Antibody contacts on an acidic and aromatic face of a cyclophilin-like domain

This site on a cyclophilin-like domain-containing protein from Streptococcus mixed carboxylates with exposed aromatic rings. An antibody Fv binding there had to compensate charges removed from water while also covering nonpolar surface. No binder described here was made or assayed, and all structures and binding effects were computed.

Target sequence: MAEQTISKITIQIGREQFRVSLEDNQATRELVALLKEATVTVDVSDYDGFEKVGSLGSPLTSSDQKMATQNGDIVLYNSRQLVLFYGSNTWSYTKIGSVTDKEGWKQALERAGDSLTVSLIL

Starting Fv: VH: EVQLQQSGPELVKPGASVKVSCKASGYTYTNDYSYWVKQSHGKSLEWIGYIYIDSGYSSYNQKFKGKATLTVDKSSSTAFMHLNSLTSEDSAVYYCARREREGGEIKDYWGQGTSVTVSS VL: DIVLTQSPASLAVSLGQRATISCKASQSPYLIYRDLLNWYQQKPGQPPKLLIYAASDLQSAIPARFSGSGSGTDFTLNIHPVQEEDAATYYCQQSYGGKITFGGGTKLEIK

Folding the sequences together gives this model.
Amino acid sequence: MAEQTISKITIQIGREQFRVSLEDNQATRELVALLKEATVTVDVSDYDGFEKVGSLGSPLTSSDQKMATQNGDIVLYNSRQLVLFYGSNTWSYTKIGSVTDKEGWKQALERAGDSLTVSLIL
Amino acid sequence: EVQLQQSGPELVKPGASVKVSCKASGYTYTNDYSYWVKQSHGKSLEWIGYIYIDSGYSSYNQKFKGKATLTVDKSSSTAFMHLNSLTSEDSAVYYCARREREGGEIKDYWGQGTSVTVSS
Amino acid sequence: DIVLTQSPASLAVSLGQRATISCKASQSPYLIYRDLLNWYQQKPGQPPKLLIYAASDLQSAIPARFSGSGSGTDFTLNIHPVQEEDAATYYCQQSYGGKITFGGGTKLEIK
Repeated sequence: MAEQTISKITIQIGREQFRVSLEDNQATRELVALLKEATVTVDVSDYDGFEKVGSLGSPLTSSDQKMATQNGDIVLYNSRQLVLFYGSNTWSYTKIGSVTDKEGWKQALERAGDSLTVSLIL
Repeated sequence: EVQLQQSGPELVKPGASVKVSCKASGYTYTNDYSYWVKQSHGKSLEWIGYIYIDSGYSSYNQKFKGKATLTVDKSSSTAFMHLNSLTSEDSAVYYCARREREGGEIKDYWGQGTSVTVSS
Repeated sequence: DIVLTQSPASLAVSLGQRATISCKASQSPYLIYRDLLNWYQQKPGQPPKLLIYAASDLQSAIPARFSGSGSGTDFTLNIHPVQEEDAATYYCQQSYGGKITFGGGTKLEIK
């Protein structure tokens, strides 16, 4: 293996940018491949004050496991749904990664209200 | 254990304002939201709005825009509801509530209610 | 906003029998993996008490004689067997998209 694995991406919320440390799995490798071609935008809706959820344009290969999520976790549900946690849940997901600045992340998602568009960027 | 303590009953004249407080104790996080509910005597529950304790972001039921204003003091974990220009239609019991999810389970915490009576 | 219509407005049920309460939503409160529909019990002079969340999940402090079911726009609360302490008003509530609405309530009396 001669290429360095991309281990971080950026999620932009409004004017704020958040660094995400990626998990190493097939879904994240596929996500990085998409991001090498273009910024991915996702329209997300609030799930009862705990997470924002939105559909990716194309499915990713999932490896679902039961996990307890926390603020800053980013997961994949049902191969296509990007889930941005600022609360917690215990459910079956594929982990995409975690945000480094958890306090800023939580505040940005709270201020975003019911829905917003987020951008995923290399 | 989490407890929400609301301020005491209010008896006020039409046109006045009132500020109801809701203080959380036994709670180590300020990263939930507080929502407020009106219940007129013998009537159903009406959602007024919510406010995130951490950010101060609020959202309102359209019916209560201009009537209610929600604020928060994060350092004391206290949420406030201000009602202005009171009329007899505003006489009700007002509840504050907080919601969290722990281990996949929803948990609600409710204040005891604050009676507001508007009389001439 | 999603309007919740409960029926009946009131019912009287004999001790030990089944109470069935309906909640119809004007549009589905489903988001991704769960219906965002809850059931509450309220006794006079008390705040509401959560019974059921996500349409069918029993809150851990609540007896198993309470159950929720339904999907789409039609939801049901069942109480079986009904006990004396179950005399109360019951409300459905939804929180789809951060907008909270309640049903009109159903008063349960024990015959």

Binder residues are marked HC (heavy chain) or LC (light chain) and numbered sequentially along each chain; unmarked residues belong to the target. Each variant was built on, and compared with, the working design, the best obtained up to that point.

Once HC R101S was introduced, the binder was predicted to hold the target far more loosely. This CDR-H3 arginine had formed a salt bridge with E51, hydrogen-bonded to the S88 backbone and rested against F50 and N89. Serine presumably lacked the reach and charge to replace it, and no reliable complex emerged.

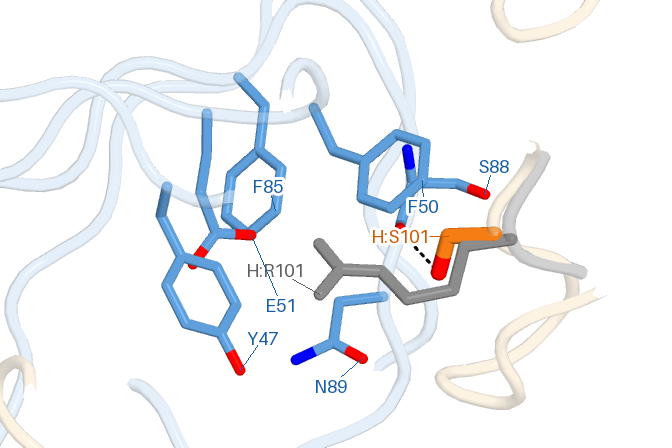
HC R101S near target F50, E51, S88 and N89, with the old side chain gray, the new one orange and target residues blue. These views use one predicted model apiece and draw its polar contacts as dashes; the description keeps to bonds found in a majority of the models.

The model suggested that HC G103I+G104K left affinity much lower. These CDR-H3 glycines had only grazed T90 and, for HC G104, N89. The variant had no dependable pose, perhaps because bulky side chains crowded the loop or restricted its backbone.

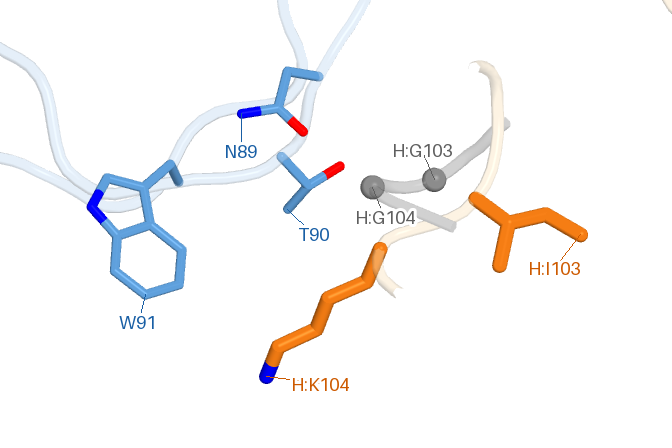
HC G103I+G104K near target N89, T90 and W91.

The HC Y52R variant showed sharply reduced predicted binding. The CDR-H2 tyrosine had hydrogen-bonded to Y86 and lain against both Y86 and E110. Arginine might have paired with E110, but the binder could not be placed reliably, suggesting that the phenol mattered more than a complementary charge.

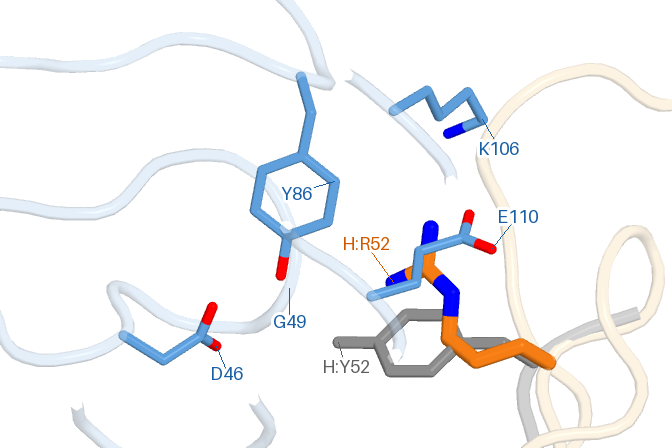
HC Y52R overlaid on the earlier pose, near target Y86, K106 and E110.

Following HC D32N, the target was expected to be bound better, and this variant became the working design. The CDR-H1 aspartate had made no persistent contact, and asparagine merely brushed K106. Contacts did not explain the gain, although removing a negative charge near an acidic surface may have helped.

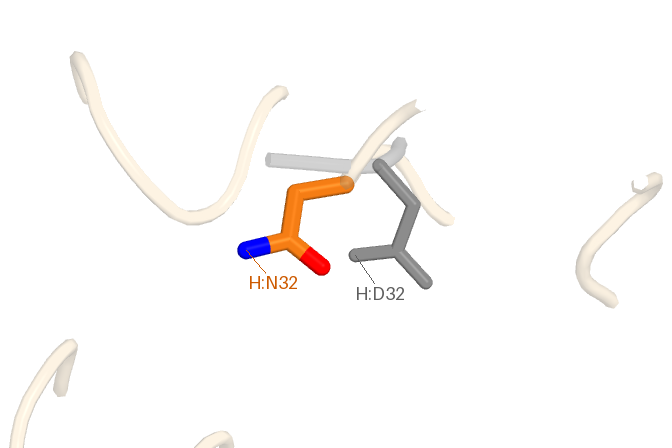
HC D32N, with no target residue close enough to be drawn.

For HC T30S, computed binding held about steady, and the edit was not kept. The CDR-H1 threonine had lightly touched F50, Y86, G87, S88 and K106, whereas serine grazed only F50. The lost methyl group apparently contributed little.

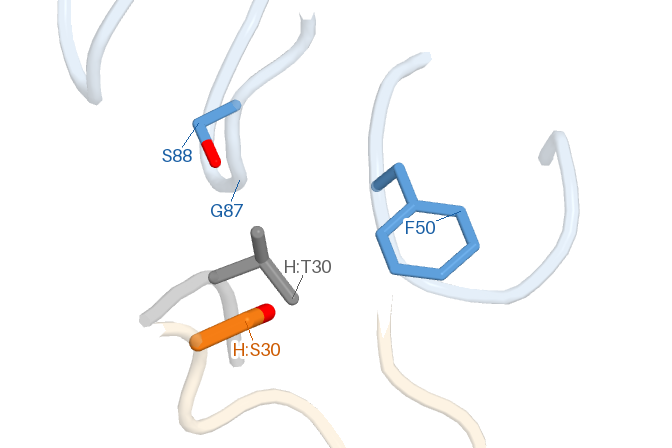
HC T30S near target F50, G87 and S88.

With LC Y33R+G98H in place, predicted binding loosened. The CDR-L1 tyrosine had packed against Y47, Y77 and Y93 and hydrogen-bonded to E51 and Y93; arginine lay against Y77 and W91 without those bonds. In CDR-L3, histidine settled against D46, which glycine had scarcely reached. Losing the ring may have been costly, but the edits were not separated.

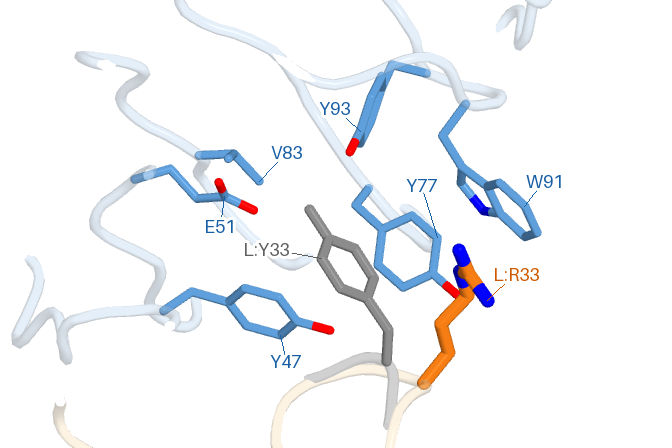
LC Y33R near target Y47, E51, Y77, W91 and Y93.

The model indicated that HC Y50E+Y52W lowered affinity greatly, and it gave no credible pose. The first edit put a carboxylate where tyrosine had skimmed G113 and D114, possibly repelling the latter. The second exchanged the phenol bonded to Y86 for a larger indole. Either could have been responsible.

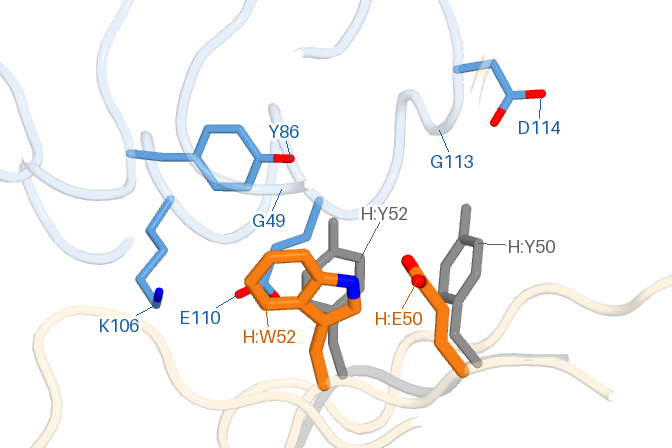
HC Y50E+Y52W overlaid on the earlier pose, near target Y86, E110, G113 and D114.

The HC R101S + LC I32A + LC S95D variant showed much weaker predicted binding, with no trustworthy complex. Alanine shortened a side chain that had covered Y47, V53, Y77 and Q81, while aspartate replaced a hydrogen-bond partner of D48 with a like charge. Since HC R101S had been severely damaging alone, neither LC edit could be judged.

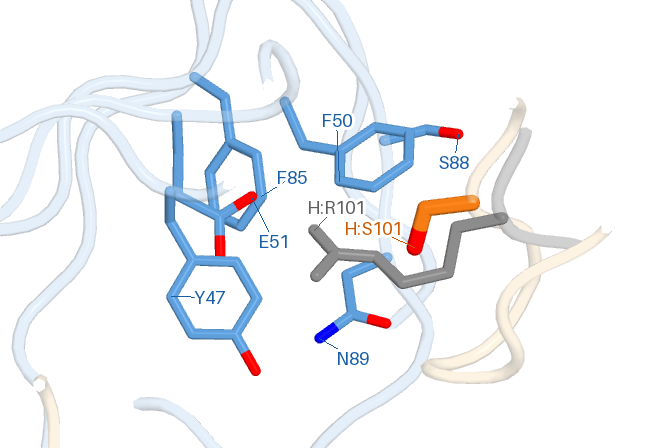
HC R101S overlaid on the earlier pose, near target F50, E51, S88 and N89.

Following HC R101N, the target was expected to be bound far worse, and the pose was unresolved. Asparagine could donate hydrogen bonds but, like serine, was short and neutral. Polarity alone therefore seemed insufficient to engage E51 while spanning F50, S88 and N89.

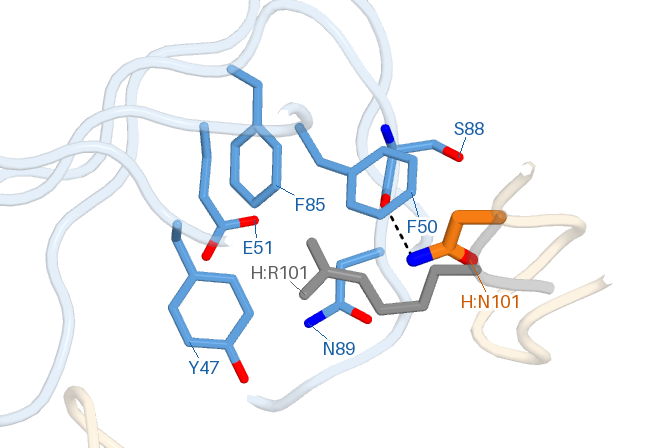
HC R101N near target F50, E51, S88 and N89.

For HC Y33R + LC I32M + LC Y33H, computed binding improved greatly, and all three edits entered the working design. In CDR-H1, a tyrosine by then barely reaching D48 and G49 gave way to an arginine that formed a salt bridge with D46, despite the nearby positive charge of K52. Methionine retained the isoleucine's packing on V53 and Y77. Histidine kept a ring against Y77 and hydrogen-bonded to N78 instead of E51 and Y93. The new ion pair was a plausible source of the gain, but no variant isolated it.

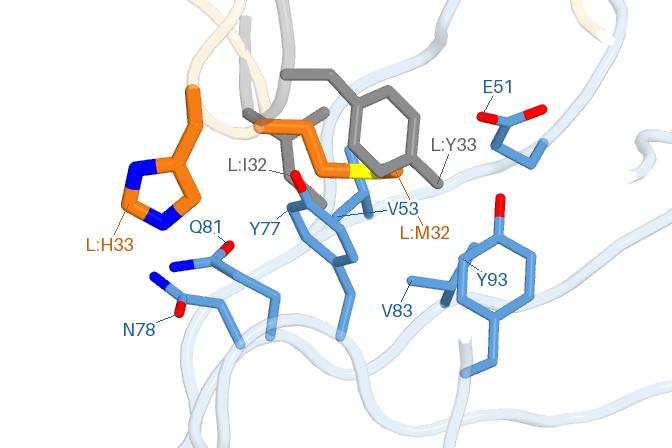
LC I32M+Y33H near target V53, Y77, N78 and Q81.

Once HC N31T + HC Y57N + LC S95R was introduced, the binder was predicted to hold the target much as before, so these edits were dropped. Threonine moved a CDR-H1 hydrogen bond from the backbone of D48 to that of G49. The CDR-H2 asparagine gave up packing on R111 and G113 but hydrogen-bonded to E110. In CDR-L3, arginine replaced serine's hydrogen bond to D48 with a salt bridge. Gains and losses may have cancelled.

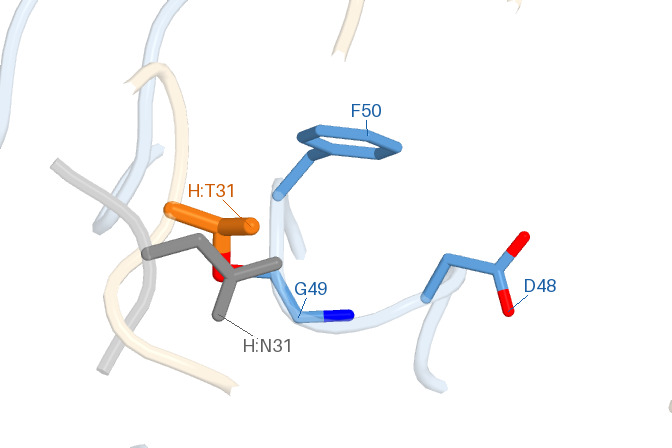
HC N31T near target D48, G49 and F50.

The model suggested that HC E100D+G104S raised affinity, and both CDR-H3 edits were carried forward. Aspartate, like glutamate, hardly touched F50. Serine packed against W91, whereas glycine had made a backbone hydrogen bond to N89, and neighboring HC G103 gained a backbone-to-backbone bond with T90. The loop may have seated better, although neither edit could be credited alone.

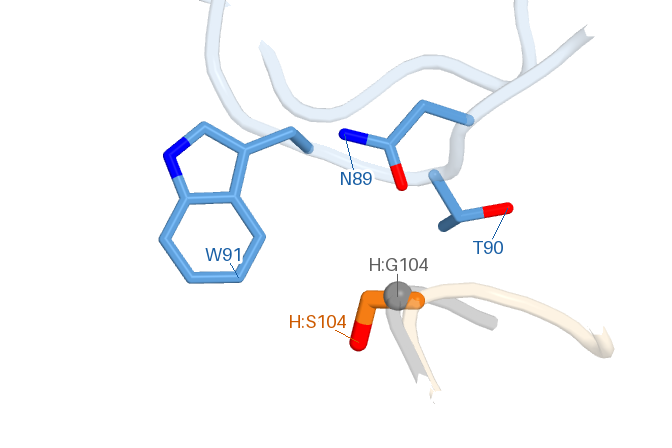
HC G104S near target N89, T90 and W91.

The HC S59N + LC K99M variant showed essentially unchanged predicted binding and was set aside. The CDR-H2 asparagine grazed G113 as well as D114. The CDR-L3 lysine, initially paired with D114, now barely reached it, so methionine's lack of contact probably cost little.

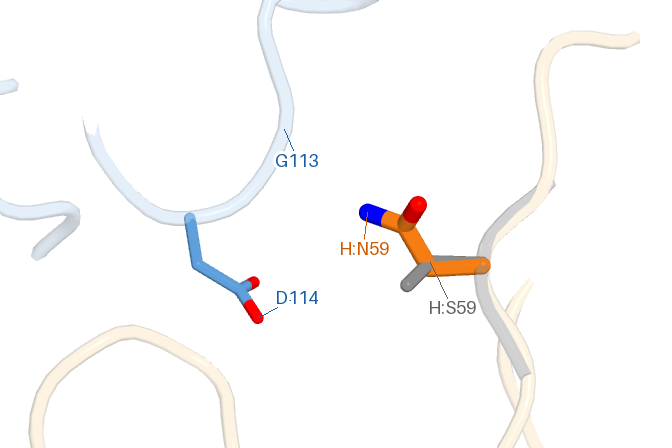
HC S59N near target G113 and D114.

Following HC Y52L, the target was expected to be bound less well. Leucine still packed on E110 but lost both the packing and the hydrogen bond with Y86. The bonds from HC Y50 to D114 and HC S55 to E110 also disappeared, despite new contacts from CDR-H1. Nonpolar bulk thus appeared to replace tyrosine only in part.

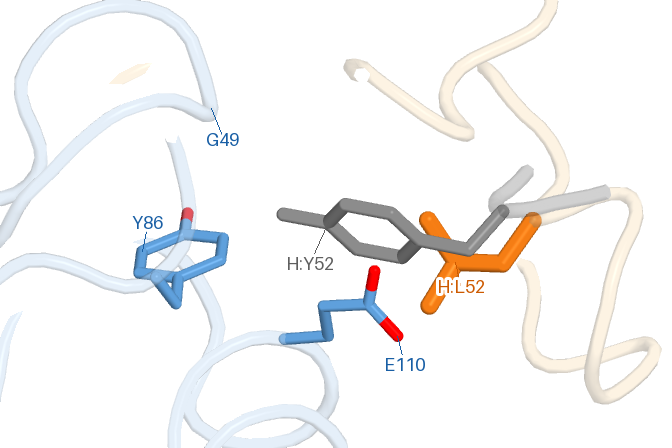
HC Y52L near target G49, Y86 and E110.

For LC S95I, computed binding stayed about level, and serine was retained. Isoleucine packed against D48 instead of hydrogen-bonding to it, while HC Y35 gained a bond to that residue, which may have compensated.

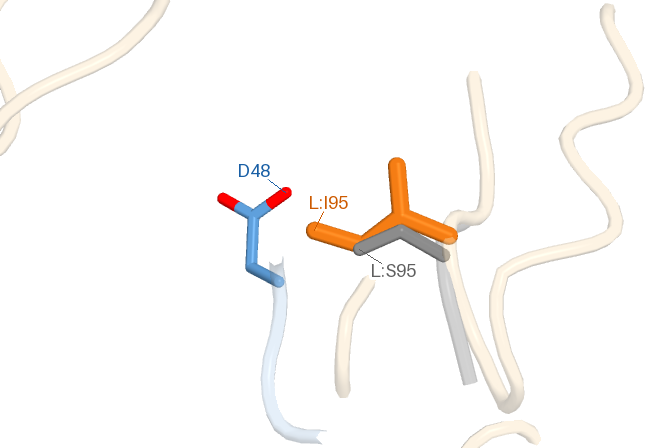
LC S95I beside target D48.

The best design overall combined HC D32N+Y33R+E100D+G104S with LC I32M+Y33H. It was predicted to bind far better than the starting Fv, with a confidently modelled interface.

Final Fv: VH: EVQLQQSGPELVKPGASVKVSCKASGYTYTNNRSYWVKQSHGKSLEWIGYIYIDSGYSSYNQKFKGKATLTVDKSSSTAFMHLNSLTSEDSAVYYCARRDREGSEIKDYWGQGTSVTVSS VL: DIVLTQSPASLAVSLGQRATISCKASQSPYLMHRDLLNWYQQKPGQPPKLLIYAASDLQSAIPARFSGSGSGTDFTLNIHPVQEEDAATYYCQQSYGGKITFGGGTKLEIK

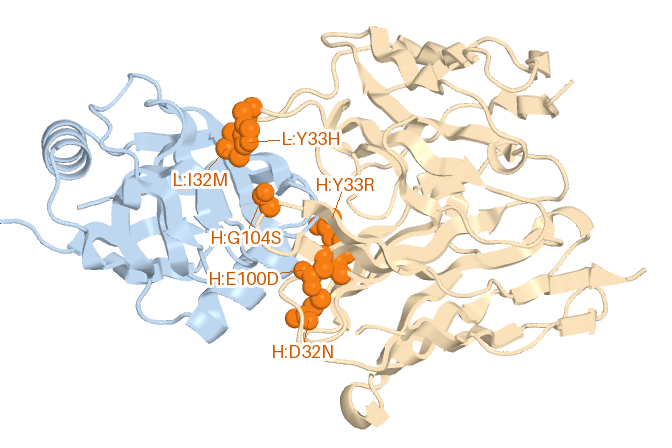
The final complex, with the target pale blue, the binder pale orange and side chains differing from the start as orange spheres.

The predictions favored long cationic side chains facing the target's acidic cluster: HC R101 at E51, HC R99 at D48 and, as part of a combined edit, HC R33 at D46. They also favored tyrosine at HC 52 against Y86, a neutral amide at HC 32 and small residues at HC 103 and 104 beside T90 and W91. In the best model, nonpolar LC L31, LC M32 and LC L36 covered Y47, with a ring at LC 33 against Y77, while HC 30 and LC 95 appeared tolerant of substitution. The changes to avoid were shortening and neutralizing HC R101, replacing HC Y52 and, less certainly, enlarging both CDR-H3 glycines with bulky residues or placing carboxylates opposite D48 and D114.